# Mutations at an antibody interface with a DUF465 protein

The target is a DUF465 domain-containing protein from Gammaproteobacteria.

Target sequence: MFEQDEEIVESLLDNNKNFRRLYNKHCQLKSKVKEANEGSVMIDNLYLEELKKEKLYIKDRLSVIIEDYRHTHT

Starting antibody Fv, with heavy (H:) and light (L:) chains each numbered sequentially: VH: EVQLVESGGGLVKPGGSLKLSCAASGFTFKKYEFSWVRQTPEKRLEWVATIMASGGTTYYPDSVKGRFTISRDNAKNSLYLQMSSLRSEDTAMYYCARFNVSGSSDRWTFYWGQGTSVTVSS VL: EIVLTQSPALMAASPGEKVTITCSVSLSDDLTFLFWYQQKSETSPKPWIYGGSNLASGVPVRFSGSGSGTSYSLTISSMEAEDAATYYCQQEYPPRRTFGGGTKLEIK

Folding the sequences together gives this model.
Amino acid sequence: MFEQDEEIVESLLDNNKNFRRLYNKHCQLKSKVKEANEGSVMIDNLYLEELKKEKLYIKDRLSVIIEDYRHTHT
Amino acid sequence: EVQLVESGGGLVKPGGSLKLSCAASGFTFKKYEFSWVRQTPEKRLEWVATIMASGGTTYYPDSVKGRFTISRDNAKNSLYLQMSSLRSEDTAMYYCARFNVSGSSDRWTFYWGQGTSVTVSS
Amino acid sequence: EIVLTQSPALMAASPGEKVTITCSVSLSDDLTFLFWYQQKSETSPKPWIYGGSNLASGVPVRFSGSGSGTSYSLTISSMEAEDAATYYCQQEYPPRRTFGGGTKLEIK
């Protein structure tokens, strides 16, 4: 997901509490959505769409924070 | 200096429509997530819409979903709220808010405009 | 559904008194972002405390925030007349944003 920014992500995970909390939640949602899509866990379709929206929201916010960090550290 | 200036409020009858605007200046508009938050006459604060920095994704609480549409025009540094099927409970002061996030600090708060008043009354 | 319950809804304090305002959150996990705003008559809300405990710029050091999980508080160590205002807590559980009902704090 953020593989091309691994160094920035590691720095933010170490130094930004709010980023760490969002990143951990994104990983949890990514796992939940993957398990539901692969049929490992059965969940309601409306609930799955809610999880996908939440995941997308958090991903967009994480991307903004990464870009802000890059801009201020280059 | 950062400025958010709302406009477009007014008196409207139930079932009517209004389009609110928020003119932004003093920062790079396209980099930010924005929300509309309203304050009712009873002084309750209610979130009503969010649009992400990517410009594609919007979110609404159930109370306004299907009736309100948030949009943005990055070229004009402007945020909009299209309201339709208005009800008396939509009467409120409507604030445009920029969500501040930073990679350099944990200072993640809203920067609020001054508001524009909407009254829905027969 | 997320509900934030602020207590008390209305209170008054004399200059120098310690003031504590509470915010109870019906749903919390490790992603709960809690904020406090101060609002005075005829103005928009101002950021006051973010991340549950960090003071916004310009906020006097007599203010503090604490709490975790489902219970949070805003404390004024020694009330001053300028602290009379309405205080709102707000939870962000992306994409949702929920506000408490407010606590109106008056000077006696």

All structures and effects on binding are model predictions, untested by experiment.

## H:G103A/H:W108F

This variant is predicted to be tolerated, leaving the starting design as the template, the best so far. In CDR-H3, H:Ala103 keeps glycine's backbone hydrogen bond to the target's Asp68, adds one to Asn16 and packs against Asp68 and Tyr69. H:Phe108 covers Asn18, Leu22 and Ile65 as tryptophan did. Lost hydrogen bonds from H:Ser102 and H:Ser104 may offset the gains.

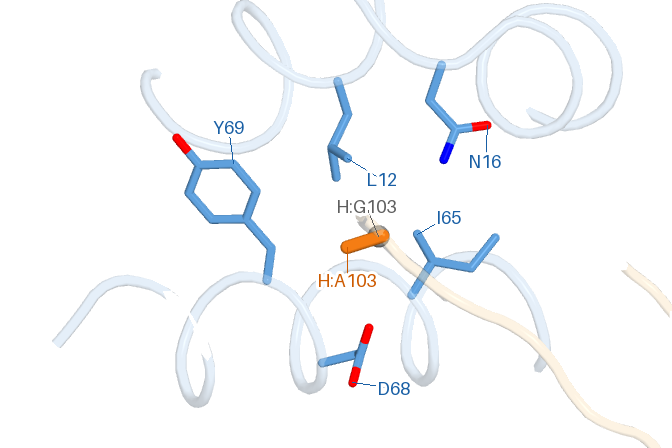
H:G103A near Asn16, Asp68 and Tyr69, with the old side chain gray, the new one orange and target residues blue. Here and below, any dashes link polar atoms that lie close in one sampled model; only those that persist from model to model count as bonds in the text.

## H:S54K/H:S102G

Little change is predicted for this pair, and the template stays. H:Ser54 in CDR-H2 gives up its hydrogen bond to Asp60, and position H:102 loses those to Asn16 and Asp68. Both replacements only graze the target, suggesting that these bonds are dispensable.

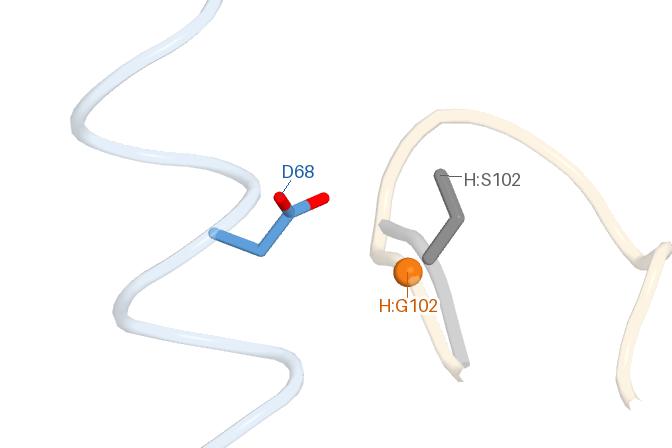
H:S102G beside Asp68.

## H:E33N/L:D30N

These mutations are predicted to be severely damaging, and no reliable pose emerges. In the template, H:Glu33 of CDR-H1 forms a salt bridge with Arg61 and a hydrogen bond to Tyr57, while L:Asp30 of CDR-L1 binds Arg21 through its backbone. Neutralizing the partner of Arg61 is a plausible cause, although both charges disappear together.

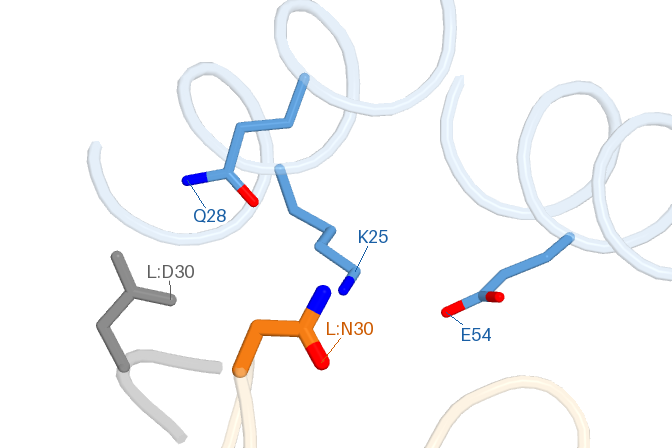
L:D30N laid onto the template's pose, with Lys25, Gln28 and Glu54.

## H:W108L/L:E92Q

The prediction here is heavily damaging, with the binding geometry unresolved. Leucine offers less surface than tryptophan to Asn18, Leu22 and Ile65. In CDR-L3, glutamine could preserve the hydrogen bond from L:Glu92 to Tyr57, but not its salt bridge to Arg61. Either loss could be responsible.

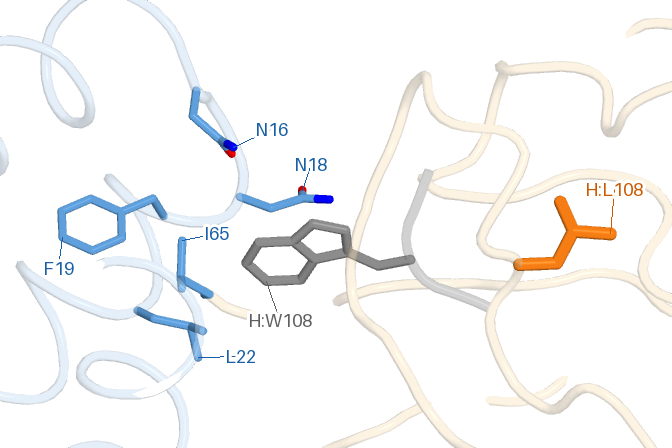
H:W108L laid onto the template's pose, with Asn18, Leu22 and Ile65.

## H:S105G/L:D30L

This combination is predicted to be damaging and cannot be placed with confidence. H:Ser105 only brushes Asn16, and L:Asp30 binds Arg21 by its backbone, so the contacts explain little. Glycine may loosen CDR-H3, or leucine may suit the polar surroundings poorly.

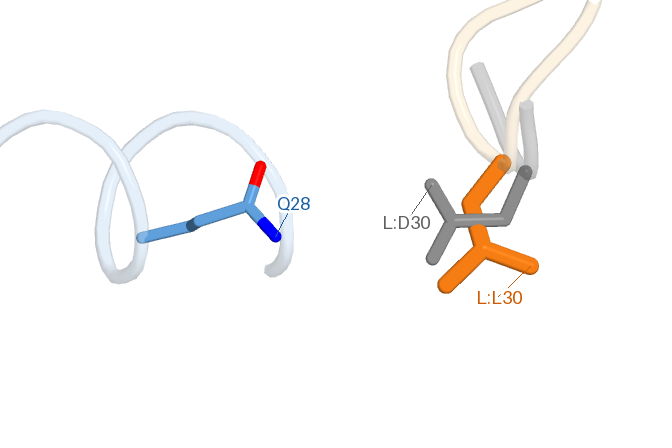
L:D30L near Gln28.

## H:D106E/L:D30G

The variant is predicted to be tolerated, without displacing the template. H:Glu106 retains the backbone hydrogen bond to Asn18, and its longer side chain reaches Asn16 and Lys17. L:Gly30 loses the Arg21 bond and merely skims Lys25. An acid at L:30 thus appears inessential, pointing toward H:E33N as the cause of the earlier H:E33N/L:D30N result.

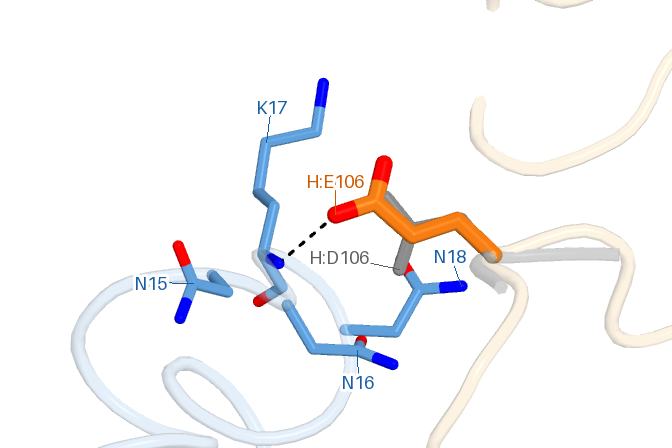
H:D106E beside Asn16, Lys17 and Asn18.

## H:G103A/L:E92D

Together these mutations are predicted to be advantageous, and the variant becomes the template. H:Ala103 again adds a backbone bond to Asn16 and packing against Asp68 and Tyr69. The shorter L:Asp92 loses the Tyr57 hydrogen bond but keeps the Arg61 salt bridge, suggesting that charge matters more than reach. H:Ser54 releases Asp60, and H:Tyr59 releases Lys53. Neither mutation can be credited alone.

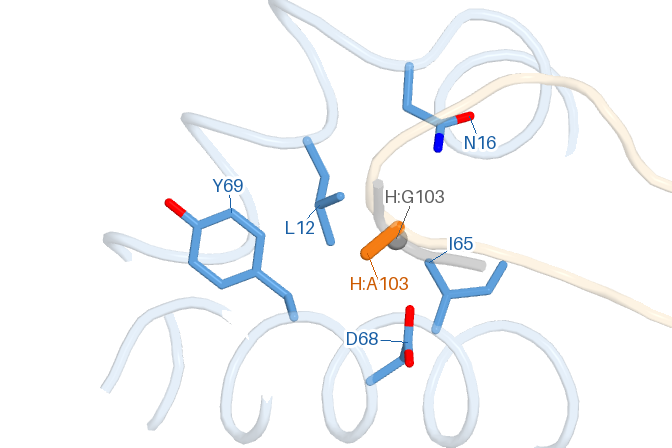
H:G103A with Asn16, Asp68 and Tyr69.

## H:S104H/L:D29E

These changes are predicted to be neutral and are not kept. H:Ser104 only grazes Asn16 in this template, whereas histidine packs against Thr72 and hydrogen-bonds to it. Either acid at L:29 makes only glancing contact with Lys25. The added contact, near the target's C-terminus, seems worth little.

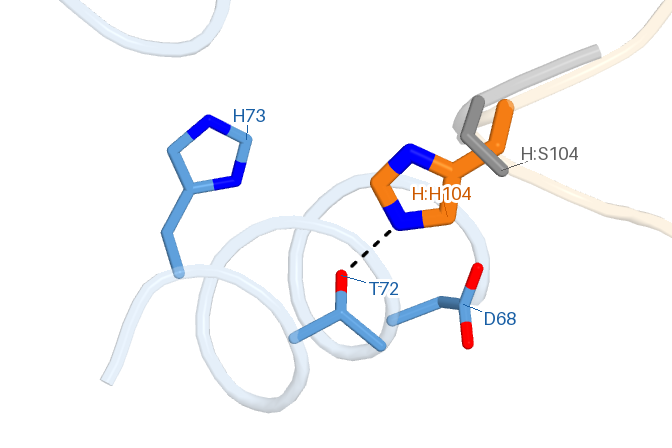
H:S104H near Asp68, Thr72 and His73.

## H:K31Y/H:W108F

A damaging effect is predicted. H:Phe108 preserves the packing on Asn18, Leu22 and Ile65, while H:Tyr31 rests against Glu67, replacing a lysine that skimmed Val64 and Asp68. Since phenylalanine was tolerated earlier, losing a positive charge beside this acidic patch may be the cost, though the contacts do not settle it.

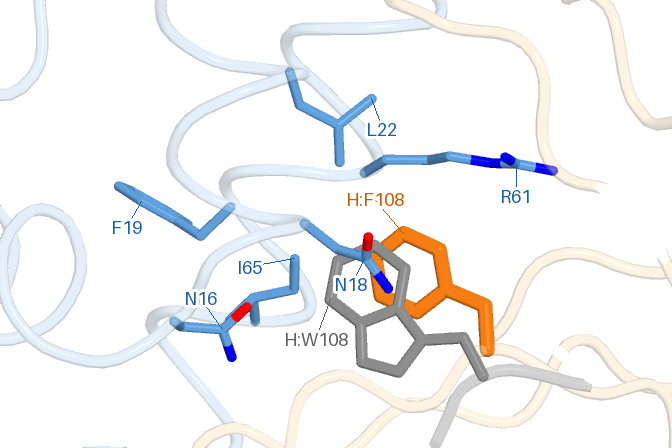
H:W108F with Asn18, Leu22 and Ile65.

## H:S54V/L:L31T

This pair is predicted to be advantageous and is carried into the template. H:Val54 packs against Asp60, which serine had only grazed. In CDR-L1, L:Thr31 settles against Leu22 and Lys25, whereas leucine had been left brushing Arg21. Compact, β-branched side chains may fit these helical surfaces more closely, but their contributions cannot be separated.

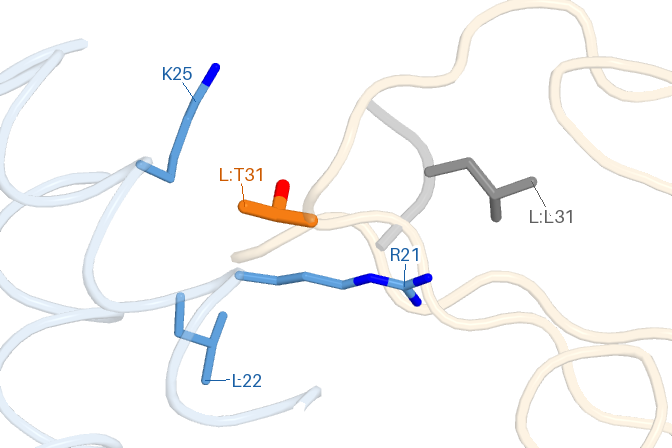
L:L31T with Arg21, Leu22 and Lys25, the old binder laid onto the new pose.

## L:F33A/L:D92L

The variant is predicted to be strongly damaging and yields no dependable pose. Alanine removes the ring that packs on Asn18 and Leu22, and leucine removes a salt bridge to Arg61. As with L:E92Q, losing this acid accompanies a large decline, but again an aromatic residue is lost too.

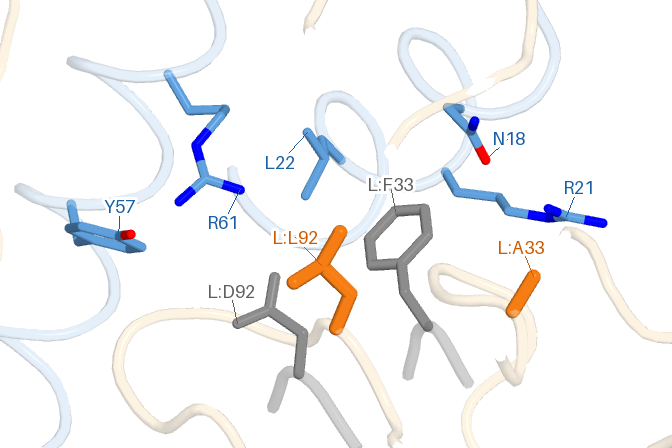
L:F33A/L:D92L with Asn18, Leu22, Tyr57 and Arg61.

## H:F99E/H:W108L

Severe damage is predicted for this pair, whose placement is uncertain. In the template, H:Phe99 packs on Arg61 and H:Trp108 on Asn18, Leu22 and Ile65. Glutamate might pair with arginine, but it sacrifices a ring and may crowd the acids already there. Leucine at H:108 has now appeared twice with large losses, though never alone.

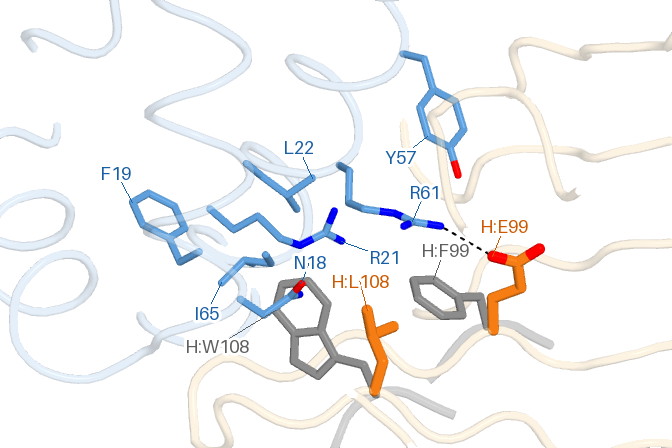
H:F99E/H:W108L with Asn18, Leu22, Arg61 and Ile65.

## H:V101L/L:P95Y

The combination is predicted to be advantageous and becomes the template. Valine at H:101 packed only on Ile65, while leucine also reaches Arg61 and Val64. Proline at L:95 packed only on Tyr57, while tyrosine also lies along Glu50, Lys53 and Glu54, hydrogen-bonding to Glu50. Broader coverage of this helix probably outweighs the lost contacts of H:Met52 with Asp60 and H:Ser105 with Asn16.

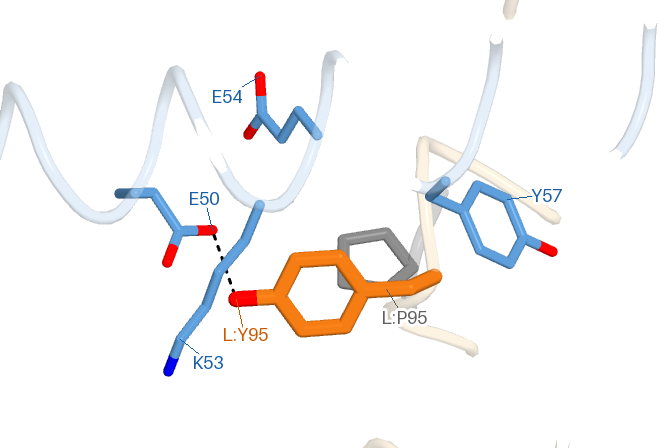
L:P95Y with Glu50, Lys53, Glu54 and Tyr57.

## H:N100T/L:P94L

These mutations are predicted to be damaging. Neither residue at H:100 touches the target consistently. L:Leu94 keeps proline's packing on Glu54 and Ile58, adding Lys25 and a backbone bond to Tyr57, but L:Arg97 loses its own Tyr57 hydrogen bond. Altered loop shape may explain what the added contacts do not.

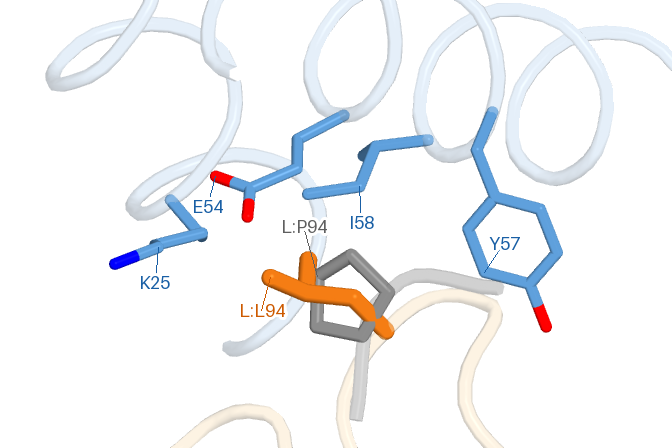
L:P94L with Lys25, Glu54, Tyr57 and Ile58.

## H:K31Q/L:R97I

The predicted effect is highly damaging. H:Lys31 only grazed Val64, but L:Arg97 hydrogen-bonded to Tyr57, and neither replacement holds a steady contact. L:Pro94 also leaves Ile58. Although L:Arg97 lies near the like-charged Arg61, its bond or its support of CDR-L3 may outweigh the repulsion. Losing H:Lys31 could also contribute.

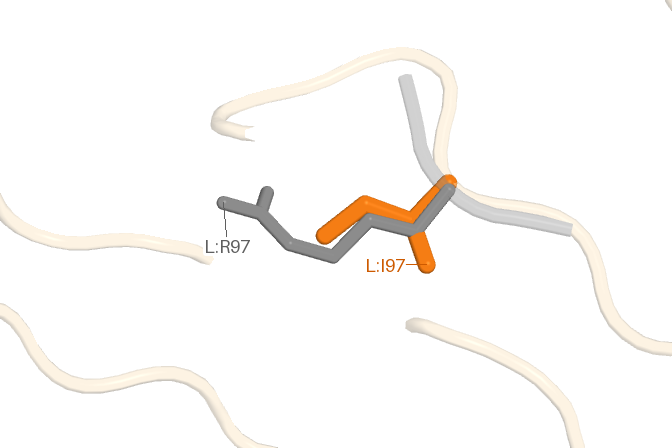
L:R97I, with the old binder laid onto the new pose and no target residue close enough to draw.

## H:L101Y/L:R97A

This variant is predicted to be damaging. H:Tyr101 keeps Ile65 and hydrogen-bonds to Asn16, but abandons Arg61 and Val64. H:Ala103 loses Asp68 while H:Asp106 gains contacts from Asn16 to Asn18, suggesting that the larger ring shifts CDR-H3. L:Ala97 forfeits the Tyr57 bond, so either mutation may be responsible.

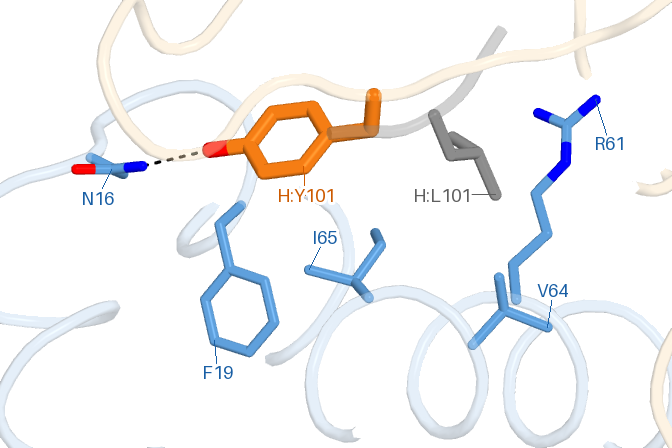
H:L101Y with Asn16, Arg61, Val64 and Ile65.

## The resulting design

The best design carries H:S54V/H:V101L/H:G103A and L:L31T/L:E92D/L:P95Y. It is predicted to be highly advantageous relative to the start, with moderate confidence in its interface.

Final sequence: VH: EVQLVESGGGLVKPGGSLKLSCAASGFTFKKYEFSWVRQTPEKRLEWVATIMAVGGTTYYPDSVKGRFTISRDNAKNSLYLQMSSLRSEDTAMYYCARFNLSASSDRWTFYWGQGTSVTVSS VL: EIVLTQSPALMAASPGEKVTITCSVSLSDDTTFLFWYQQKSETSPKPWIYGGSNLASGVPVRFSGSGSGTSYSLTISSMEAEDAATYYCQQDYPYRRTFGGGTKLEIK

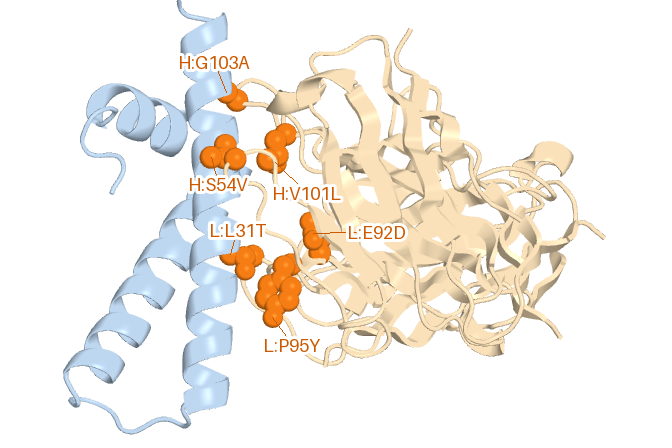
The final complex, with the target pale blue, the binder pale orange and the mutated side chains as orange spheres.

## What the target wants from a binder

Because mutations came in pairs, preferences at single positions are inferences. The predictions favor acids at H:33 and L:92 to meet Arg61, with H:Phe99 packed against it. They favor aromatic residues at H:108 and L:33 over Asn18 and Leu22, and leucine at H:101 across Val64 and Ile65. The helix from Glu50 to Ile58 suits tyrosine at L:95, proline at L:94 and arginine at L:97, which hydrogen-bonds to Tyr57. Compact side chains suit H:54, H:103 and L:31.

The predictions argue against neutralizing the acids at Arg61, replacing the interface rings with nonaromatic residues, or removing L:Arg97 or H:Lys31. Extra polar contacts at the edges, from H:104 or H:106, bring no evident predicted benefit.